# Designing a nanobody against Vibrio flavodoxin

Target, Vibrio flavodoxin (possibly a single domain of it): MNRILNELTNIKNQWFNQHVDVDFPTKESLLGRDLFLSDANARSSYQLKALPQTKSEYAEDEIFKVDFHRLTVMFSLLQSQRWNSSTDQALVVEFLSQIIFSPPCDLYVGFLHGEPAAAAVVTKHGSSLLVSDIVTAYSNHEPFLSTLLNHSSLDIERYADIYIESL

Starting nanobody, numbered sequentially rather than by an antibody scheme: DVQLVESGGGLVQAGGSLGLSCAASGTFIRVIIAGWYRQAPGKQREMVATSNYDGNAQYADSAKGRFTISRDNAKNTVYLQMNSLKPEDTAVYYCNYFIRLSITTFEFYWGQGTQVTVSS

Here is the predicted structure of the unmutated complex.
């Protein structure tokens, strides 16, 4: 396994893990954390060889870096779709809604026709970048990923190694 | 059945202070995200302050340094302490909650609004 990719993945997973290391976490948020990180451990990643040139249905101004709690709720609801049971979905929502915005991870939500439609996590470390936890409500990941990678806030030209999580 | 009740509004002179509160009624509920929003006549509703369950707060630029959001999770109540009030803070203030209602359900709720009027 690639040492750089392992480091990025560990940084991202530790970043998620610490959000409920608080004095009085809810039982549901701790269970949601376990579900989220267990799923993350089952994922694989590939190195991006070339920027996608695919025409995307997402406009750049329809992808938002999550920077306030209400947008965090939309991110959480999208991510919860990765689980089938309503109970597991609710546990994941309770966990993810506790996120505090801090480097090195940023959250993104993409909108289609005014509705939340896609989400991802971007982790930056040194000259390397990981796009992970990609979820789309209606289509495959490539259109969303194409616009996200070209989003000005990612500044991907600064990074020598770009990894994309799949599965 | 959940209802949000704001209180603490009123008339205050510029430079003064007000404390708002918003209590959620209901059994077996948990307030996850809480926030204060305001709407002045002829303007769109705007965010003032929000808080996650653990009390991490975010503020609009217009509120930073003057307003403080806090919450009491045992009482399902959120507060907004407003200091150094200005006439441009005049608005109806609304609380908004994202609430866990059951093992499987969440919902957004808005309060009815409380008027804050700041005279010059």
């Amino acid at each position: 396994m690639n040492r750089i990719l392992n480091e990025l993945t560990n940084i991202k997973n530790q970043w998620f893990n610490q959000h409920v290391d608080v004095d009085f976490p809810t039982k549901e948020s701790l269970l949601g954390r376990d579900l989220f990180l267990s799923d993350a451990n089952a994922r694989s990643s590939y190195q991006l060889k070339a920027l996608p040139q695919t025409k995307s249905e997402y406009a750049e101004d329809e992808i938002f870096k999550v920077d306030f709690h209400r947008l965090t709720v939309m991110f959480s609801l999208l991510q919860s779709q990765r689980w089938n049971s309503s109970t597991d979905q609710a546990l994941v929502v309770e966990f993810l809604s506790q996120i505090i915005f801090s480097p090195p991870c940023d959250l993104y939500v993409g909108f289609l026709h005014g509705e939340p439609a896609a989400a991802a996590v971007v982790t930056k470390h040194g000259s390397s970048l990981l796009v992970s936890d990609i979820v789309t409500a209606y289509s495959n990941h490539e259109p969303f990923l194409s616009t996200l990678l070209n989003h000005s806030s990612l500044d991907i030209e600064r990074y020598a190694d770009i990894y994309i999580e799949s599965l | 059945d959940v209802q949000l009740v704001e209180s603490g509004g009123g008339l205050v002179q510029a430079g003064g202070s007000l404390g708002l509160s918003c209590a959620a009624s209901g059994t077996f509920i948990r307030v996850i995200i809480a926030g204060w929003y305001r709407q002045a006549p002829g303007k769109q509703r705007e965010m003032v302050a929000t808080s996650n369950y653990d009390g991490n707060a975010q503020y609009a630029d217009s509120a930073k340094g003057r307003f403080t959001i806090s919450r009491d999770n045992a009482k399902n109540t959120v507060y907004l302490q407003m200091n150094s009030l200005k006439p441009e803070d005049t608005a109806v203030y609304y609380c908004n909650y994202f609430i866990r209602l059951s093992i499987t359900t969440f919902e957004f709720y808005w309060g009815q609004g409380t008027q804050v009027t700041v005279s010059s």

All structures and outcomes here were computed from models of the interface, not measured.

## Round 1: N52F

The substitution N52F, in the binder's CDR2, had a large negative predicted effect. Asn52 had rested against the target's His69 and hydrogen-bonded to the backbone of its Gln98, whereas the variant could not be placed reliably. A phenyl ring cannot make that bond and was probably too bulky, so the starting design remained the baseline.

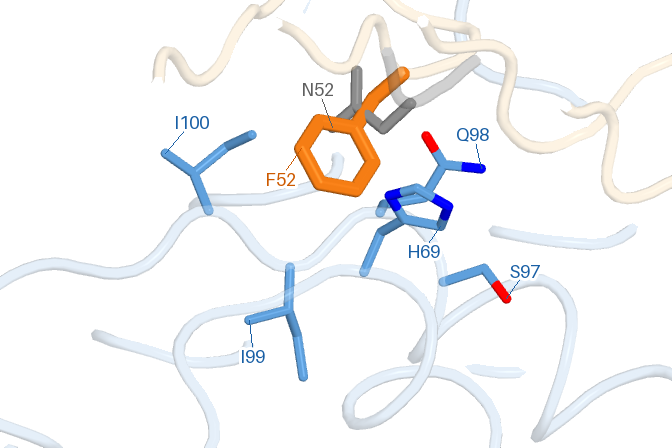
N52F beside target His69 and Gln98, with the old side chain gray, the new one orange and target residues blue. Here and below, any dashes link polar atoms that lie close in one sampled model; a bond that most other predictions lack is treated as absent in the text.

## Round 2: Q58A

With Q58A in CDR2, the design ranked better and became the baseline. Gln58 had touched target Phe68, His69 and Phe101, hydrogen-bonding to the histidine's side chain and backbone. Alanine kept only the contacts with the phenylalanines. Meanwhile, the binder's framework residue Met47 reached Phe68, and its Thr50 gained backbone-mediated hydrogen bonds with His69. The smaller side chain may have let these neighbours settle more snugly, repaying the bonds it lost.

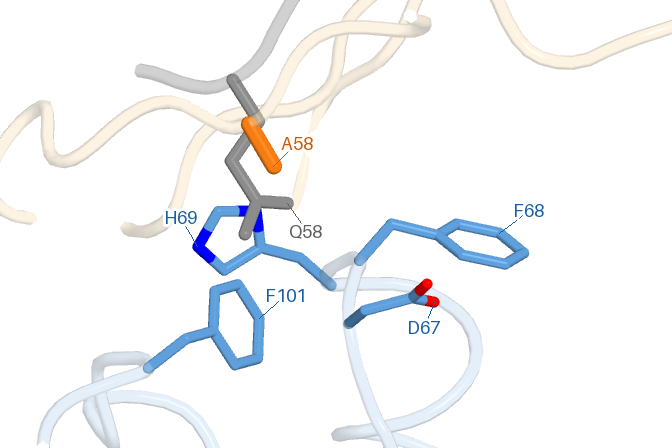
Q58A with target Phe68, His69 and Phe101.

## Round 3: I32L, Y53R and R100I

Combining I32L, Y53R and R100I, one in each CDR, weakened predicted binding. Leu32 lay against target Glu94 as isoleucine had, and Arg53 kept tyrosine's contact with target Thr26 while bonding to the backbone of nearby Phe24. However, the binder's Arg100 had touched target Glu28 and formed a salt bridge with Glu94, which its replacement only grazed. Removing a positive charge from this acidic patch was a plausible cause, though it was not tested alone.

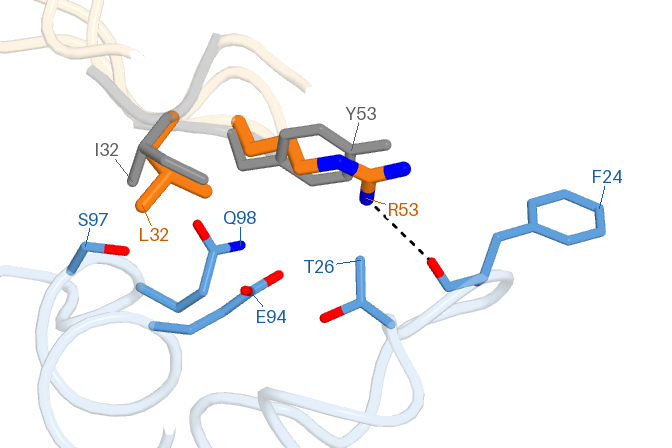
Y53R and I32L near target Phe24, Thr26 and Glu94.

## Round 4: I33V, D54N and F108W

The predicted effect of I33V, D54N and F108W was positive, and all three joined Q58A in the baseline. In CDR1, Val33 retained isoleucine's contacts with target His69 and Val73 but no longer reached Ser97. In CDR2, Asn54 stayed against target Val22, and its neutral amide added a hydrogen bond to Gln98. In CDR3, Trp108 met target Arg70 and Val73 just as phenylalanine had. The binder's Arg100 also gained contact with target Ala90. No single substitution could be credited, since they arrived together.

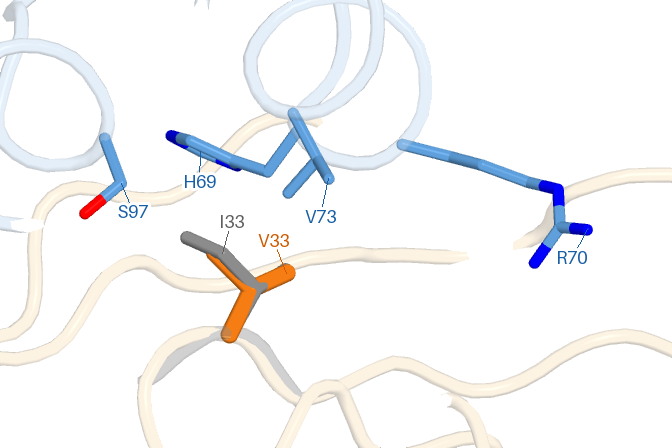
I33V among target His69, Val73 and Ser97.

## Round 5: S51G, Y53K and F98A

The variant carrying S51G, Y53K and F98A ranked far worse and gave no trustworthy model of the complex. In the baseline's CDR2, Ser51 had only brushed target His69, and Tyr53 had leaned on target Thr26. Phe98 in CDR3 had covered the target's helical residues Val73 and Val93. Stripping away aromatic surface or loosening the backbone with glycine could each have contributed.

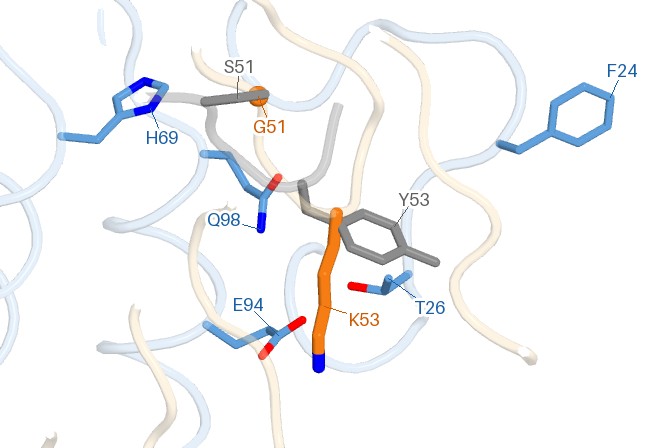
Y53K and S51G near target Thr26 and His69.

## Round 6: N52D, N56P and F98Y

Predicted binding was much weaker with N52D, N56P and F98Y, and no dependable bound arrangement emerged. Asn52 had bonded to the backbone of target Gln98, while Asn56, also in CDR2, had bonded to target His69 and touched Ile100. Aspartate lacks the amide's hydrogen-bond donor, proline constrains the loop, and tyrosine adds a hydroxyl where the binder's Phe98 had faced valines. Any of these might have been responsible.

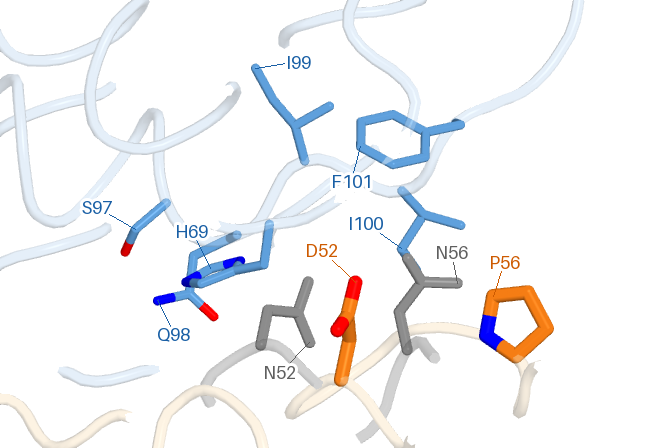
N52D and N56P with target His69, Gln98 and Ile100.

## Round 7: V33W

On its own, V33W in CDR1 had a negative predicted effect. Tryptophan kept valine's contact with target His69 but exchanged Val73 for Ser97, bonding to that serine's backbone. The binder's Ile32 and Tyr37 gained contacts with target Glu94 and His69, respectively, yet its Thr50 lost its hydrogen bonds to His69. The large ring probably shifted the fit around the histidine, at a cost the new contacts did not cover.

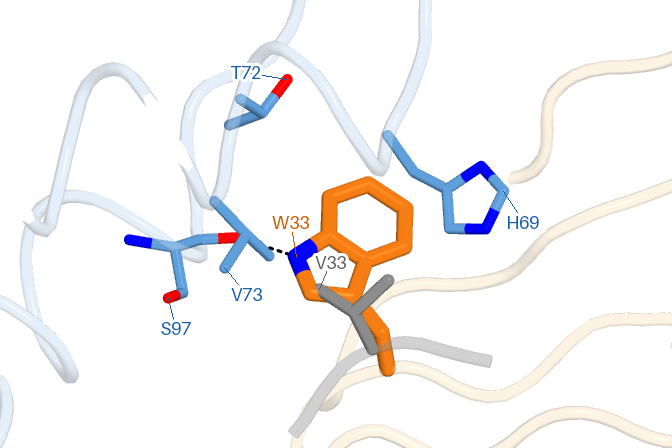
V33W beside target His69, Val73 and Ser97.

## Round 8: I32F, Y53P and W108Y

Together, I32F, Y53P and W108Y ranked far worse, leaving the binder's position uncertain. Previously, Ile32 had skimmed target Glu94 and Ser97, Tyr53 had met target Thr26, and Trp108 had lain over target Arg70 and Val73. Crowding in CDR1 or a proline-distorted CDR2 were possible causes, but there were no reliable new contacts to distinguish them.

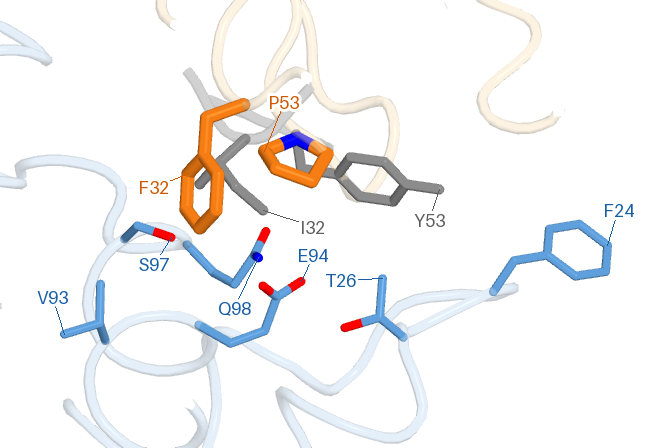
I32F and Y53P near target Thr26, Glu94 and Ser97.

## Round 9: T50V

T50V in CDR2 gave weaker predicted binding. Valine still touched target His69, but threonine's hydrogen bonds with that residue disappeared. The two side chains have nearly the same shape, with a methyl replacing a hydroxyl, so the comparison suggested that this position needed polar bonding as well as a good fit.

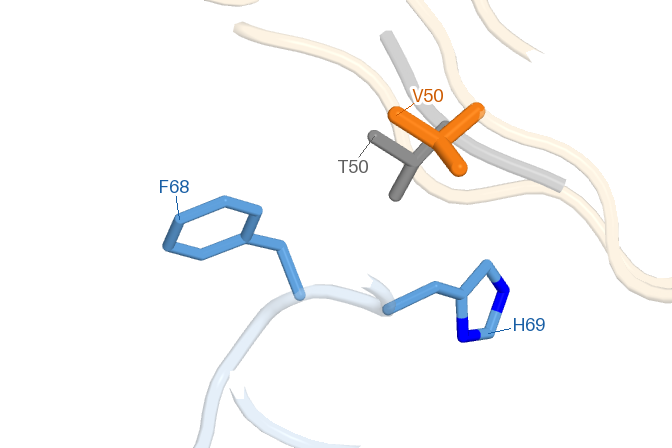
T50V with target Phe68 and His69.

## Round 10: I29N, V33L and W108F

The combination of I29N, V33L and W108F ranked worse. Position 29 in CDR1 had no persistent target contact before or after, and Phe108 kept tryptophan's partners, target Arg70 and Val73. Leu33 stayed on target His69 but traded Val73 for Ser97, echoing V33W.

Elsewhere, the binder lost a backbone hydrogen bond from Thr50 to target His69, the contact of Ala58 with target Phe68, and the bond from Asn96 to target Arg70. Its Ile32 and Tyr53 gained interactions with target Glu94 and Gln98, respectively. Extra reach at position 33 may again have shifted the interface, although leucine was not tested alone.

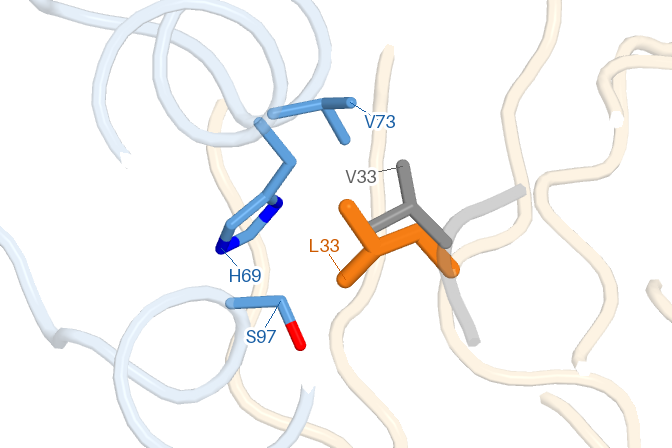
V33L among target His69, Val73 and Ser97.

## Round 11: N52L, Y53D and F106S

N52L, Y53D and F106S had a strongly negative predicted effect, with no credible placement on the target. Leucine could not reproduce Asn52's side-chain bond to the backbone of target Gln98, and aspartate replaced the ring that had met target Thr26. In CDR3, serine removed Phe106's hydrophobic cover over target Ala90 and Val93. The individual costs could not be separated.

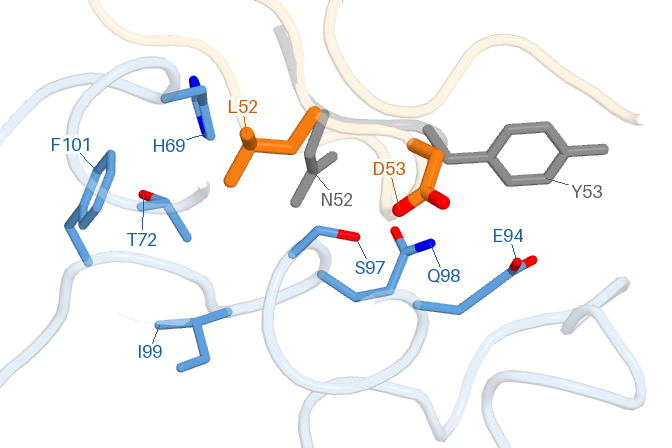
N52L and Y53D, laid onto the baseline's pose, near target His69, Glu94 and Gln98.

## Round 12: N52W, Y53L and F106L

With N52W, Y53L and F106L, predicted binding was far weaker. Trp52 kept contact with target His69 and Gln98 and reached Ile100, but bonded to the backbone of Ser97 instead of Gln98. Leu53 only brushed target Thr26, Glu94 and Gln98, while Leu106 retained target Ala90 and Val93.

The binder's Val33 lost target Val73, and its Thr50 lost the backbone-mediated bonds with His69, despite new contacts from its Ile32 and Tyr37. This resembled V33W, suggesting that bulk near the histidine had again disturbed the fit.

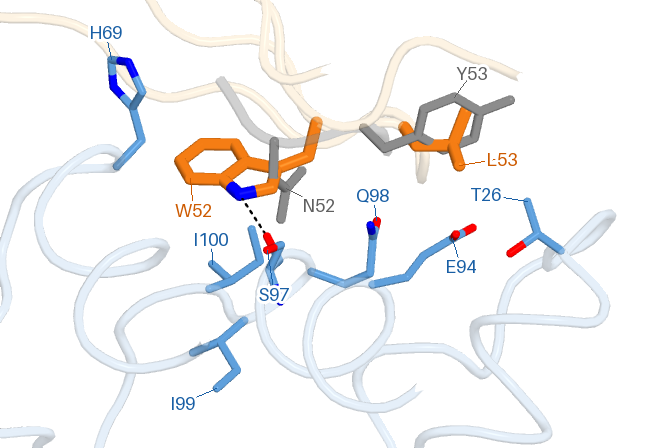
N52W and Y53L with target Thr26, His69, Ser97 and Gln98.

## Round 13: W108V

W108V in CDR3 ranked about the same, and the baseline kept tryptophan. Valine made no lasting contact with the target, giving up Arg70 and Val73. The binder's Asn96 also lost its bond to Arg70, while its Tyr37 came against that arginine. The large ring's contacts therefore appeared dispensable, or at least replaceable.

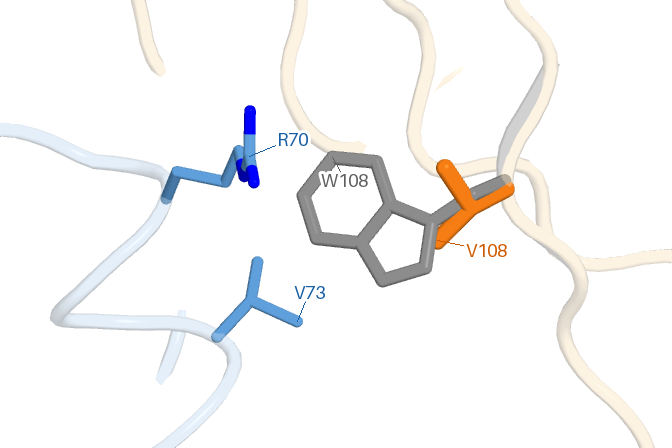
W108V beside target Arg70 and Val73.

## Round 14: N52Q

The predicted effect of N52Q in CDR2 was negative. Glutamine still touched target His69 and Gln98, but bonded to the backbones of Ser97 and Ile99 rather than Gln98. Because the amide was preserved and only a methylene added, its exact placement seemed to matter. That reading also fitted the earlier variants at position 52, all of which had ranked far worse.

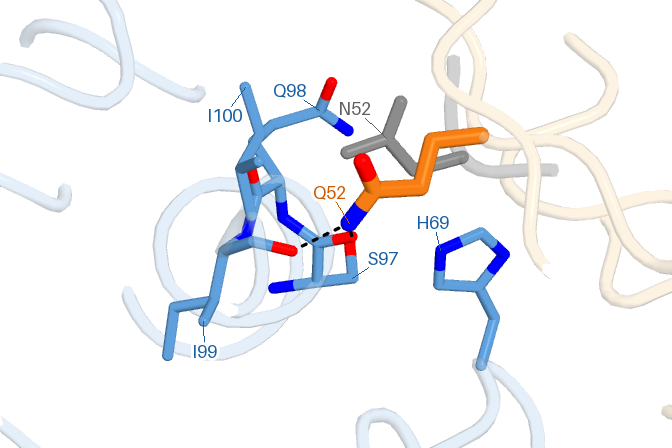
N52Q with target His69, Ser97, Gln98 and Ile99.

## Round 15: I103M

I103M in CDR3 left predicted binding essentially unchanged and was not carried forward. Isoleucine had only skirted target Thr87 and Ala90, and methionine did likewise while also grazing Glu28. The position was probably too peripheral for this exchange to matter.

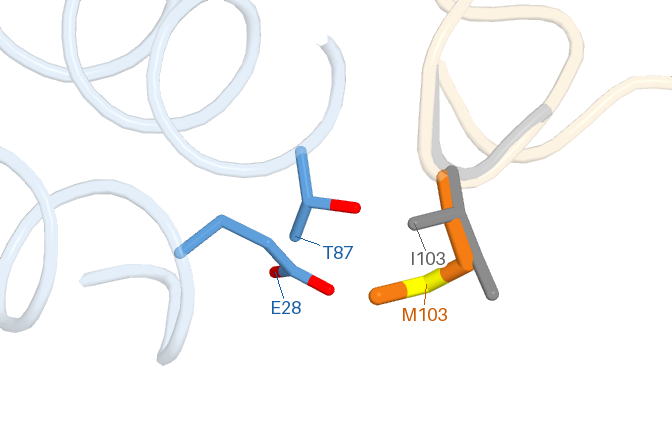
I103M near target Glu28 and Thr87.

## The resulting design

The best design came from round 4. It carried I33V, D54N, Q58A and F108W, ranked far better than the start and had a confidently predicted interface.

Final sequence: DVQLVESGGGLVQAGGSLGLSCAASGTFIRVIVAGWYRQAPGKQREMVATSNYNGNAAYADSAKGRFTISRDNAKNTVYLQMNSLKPEDTAVYYCNYFIRLSITTFEWYWGQGTQVTVSS

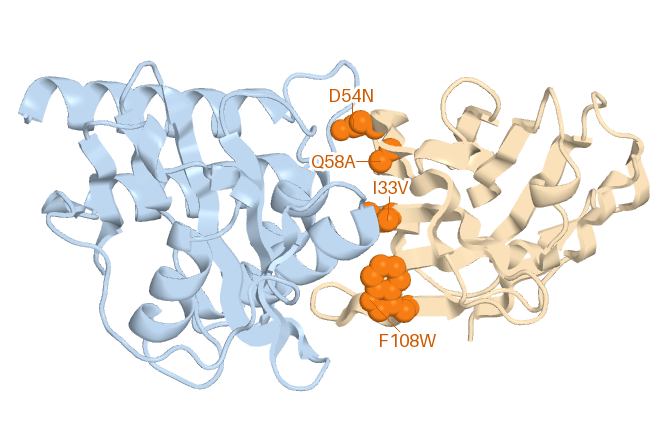
The whole final complex, with the target pale blue, the binder pale orange and side chains differing from the start as orange spheres.

## What this target wants from a binder

The predictions favored compact side chains around target His69 and Gln98. Single substitutions gave the clearest support: on the binder, threonine at 50 for hydrogen bonds with His69, asparagine at 52 for the Gln98 backbone, alanine at 58 against Phe68 and Phe101, and valine rather than tryptophan at 33.

Around this core, the models placed the binder's hydrophobic Phe98 and Phe106 over target Val73, Ala90 and Val93, its Tyr53 on target Thr26, and its positively charged Arg30 and Arg100 against target Glu28 and Glu94. These were less firmly established, since Arg30 was never varied and the others changed only in combinations. Binder positions 103 and 108 tolerated the single substitutions tried.

The predictions disfavored replacing the binder's Asn52, removing its Thr50 hydroxyl and crowding target His69 with large side chains, even when those side chains brought new contacts.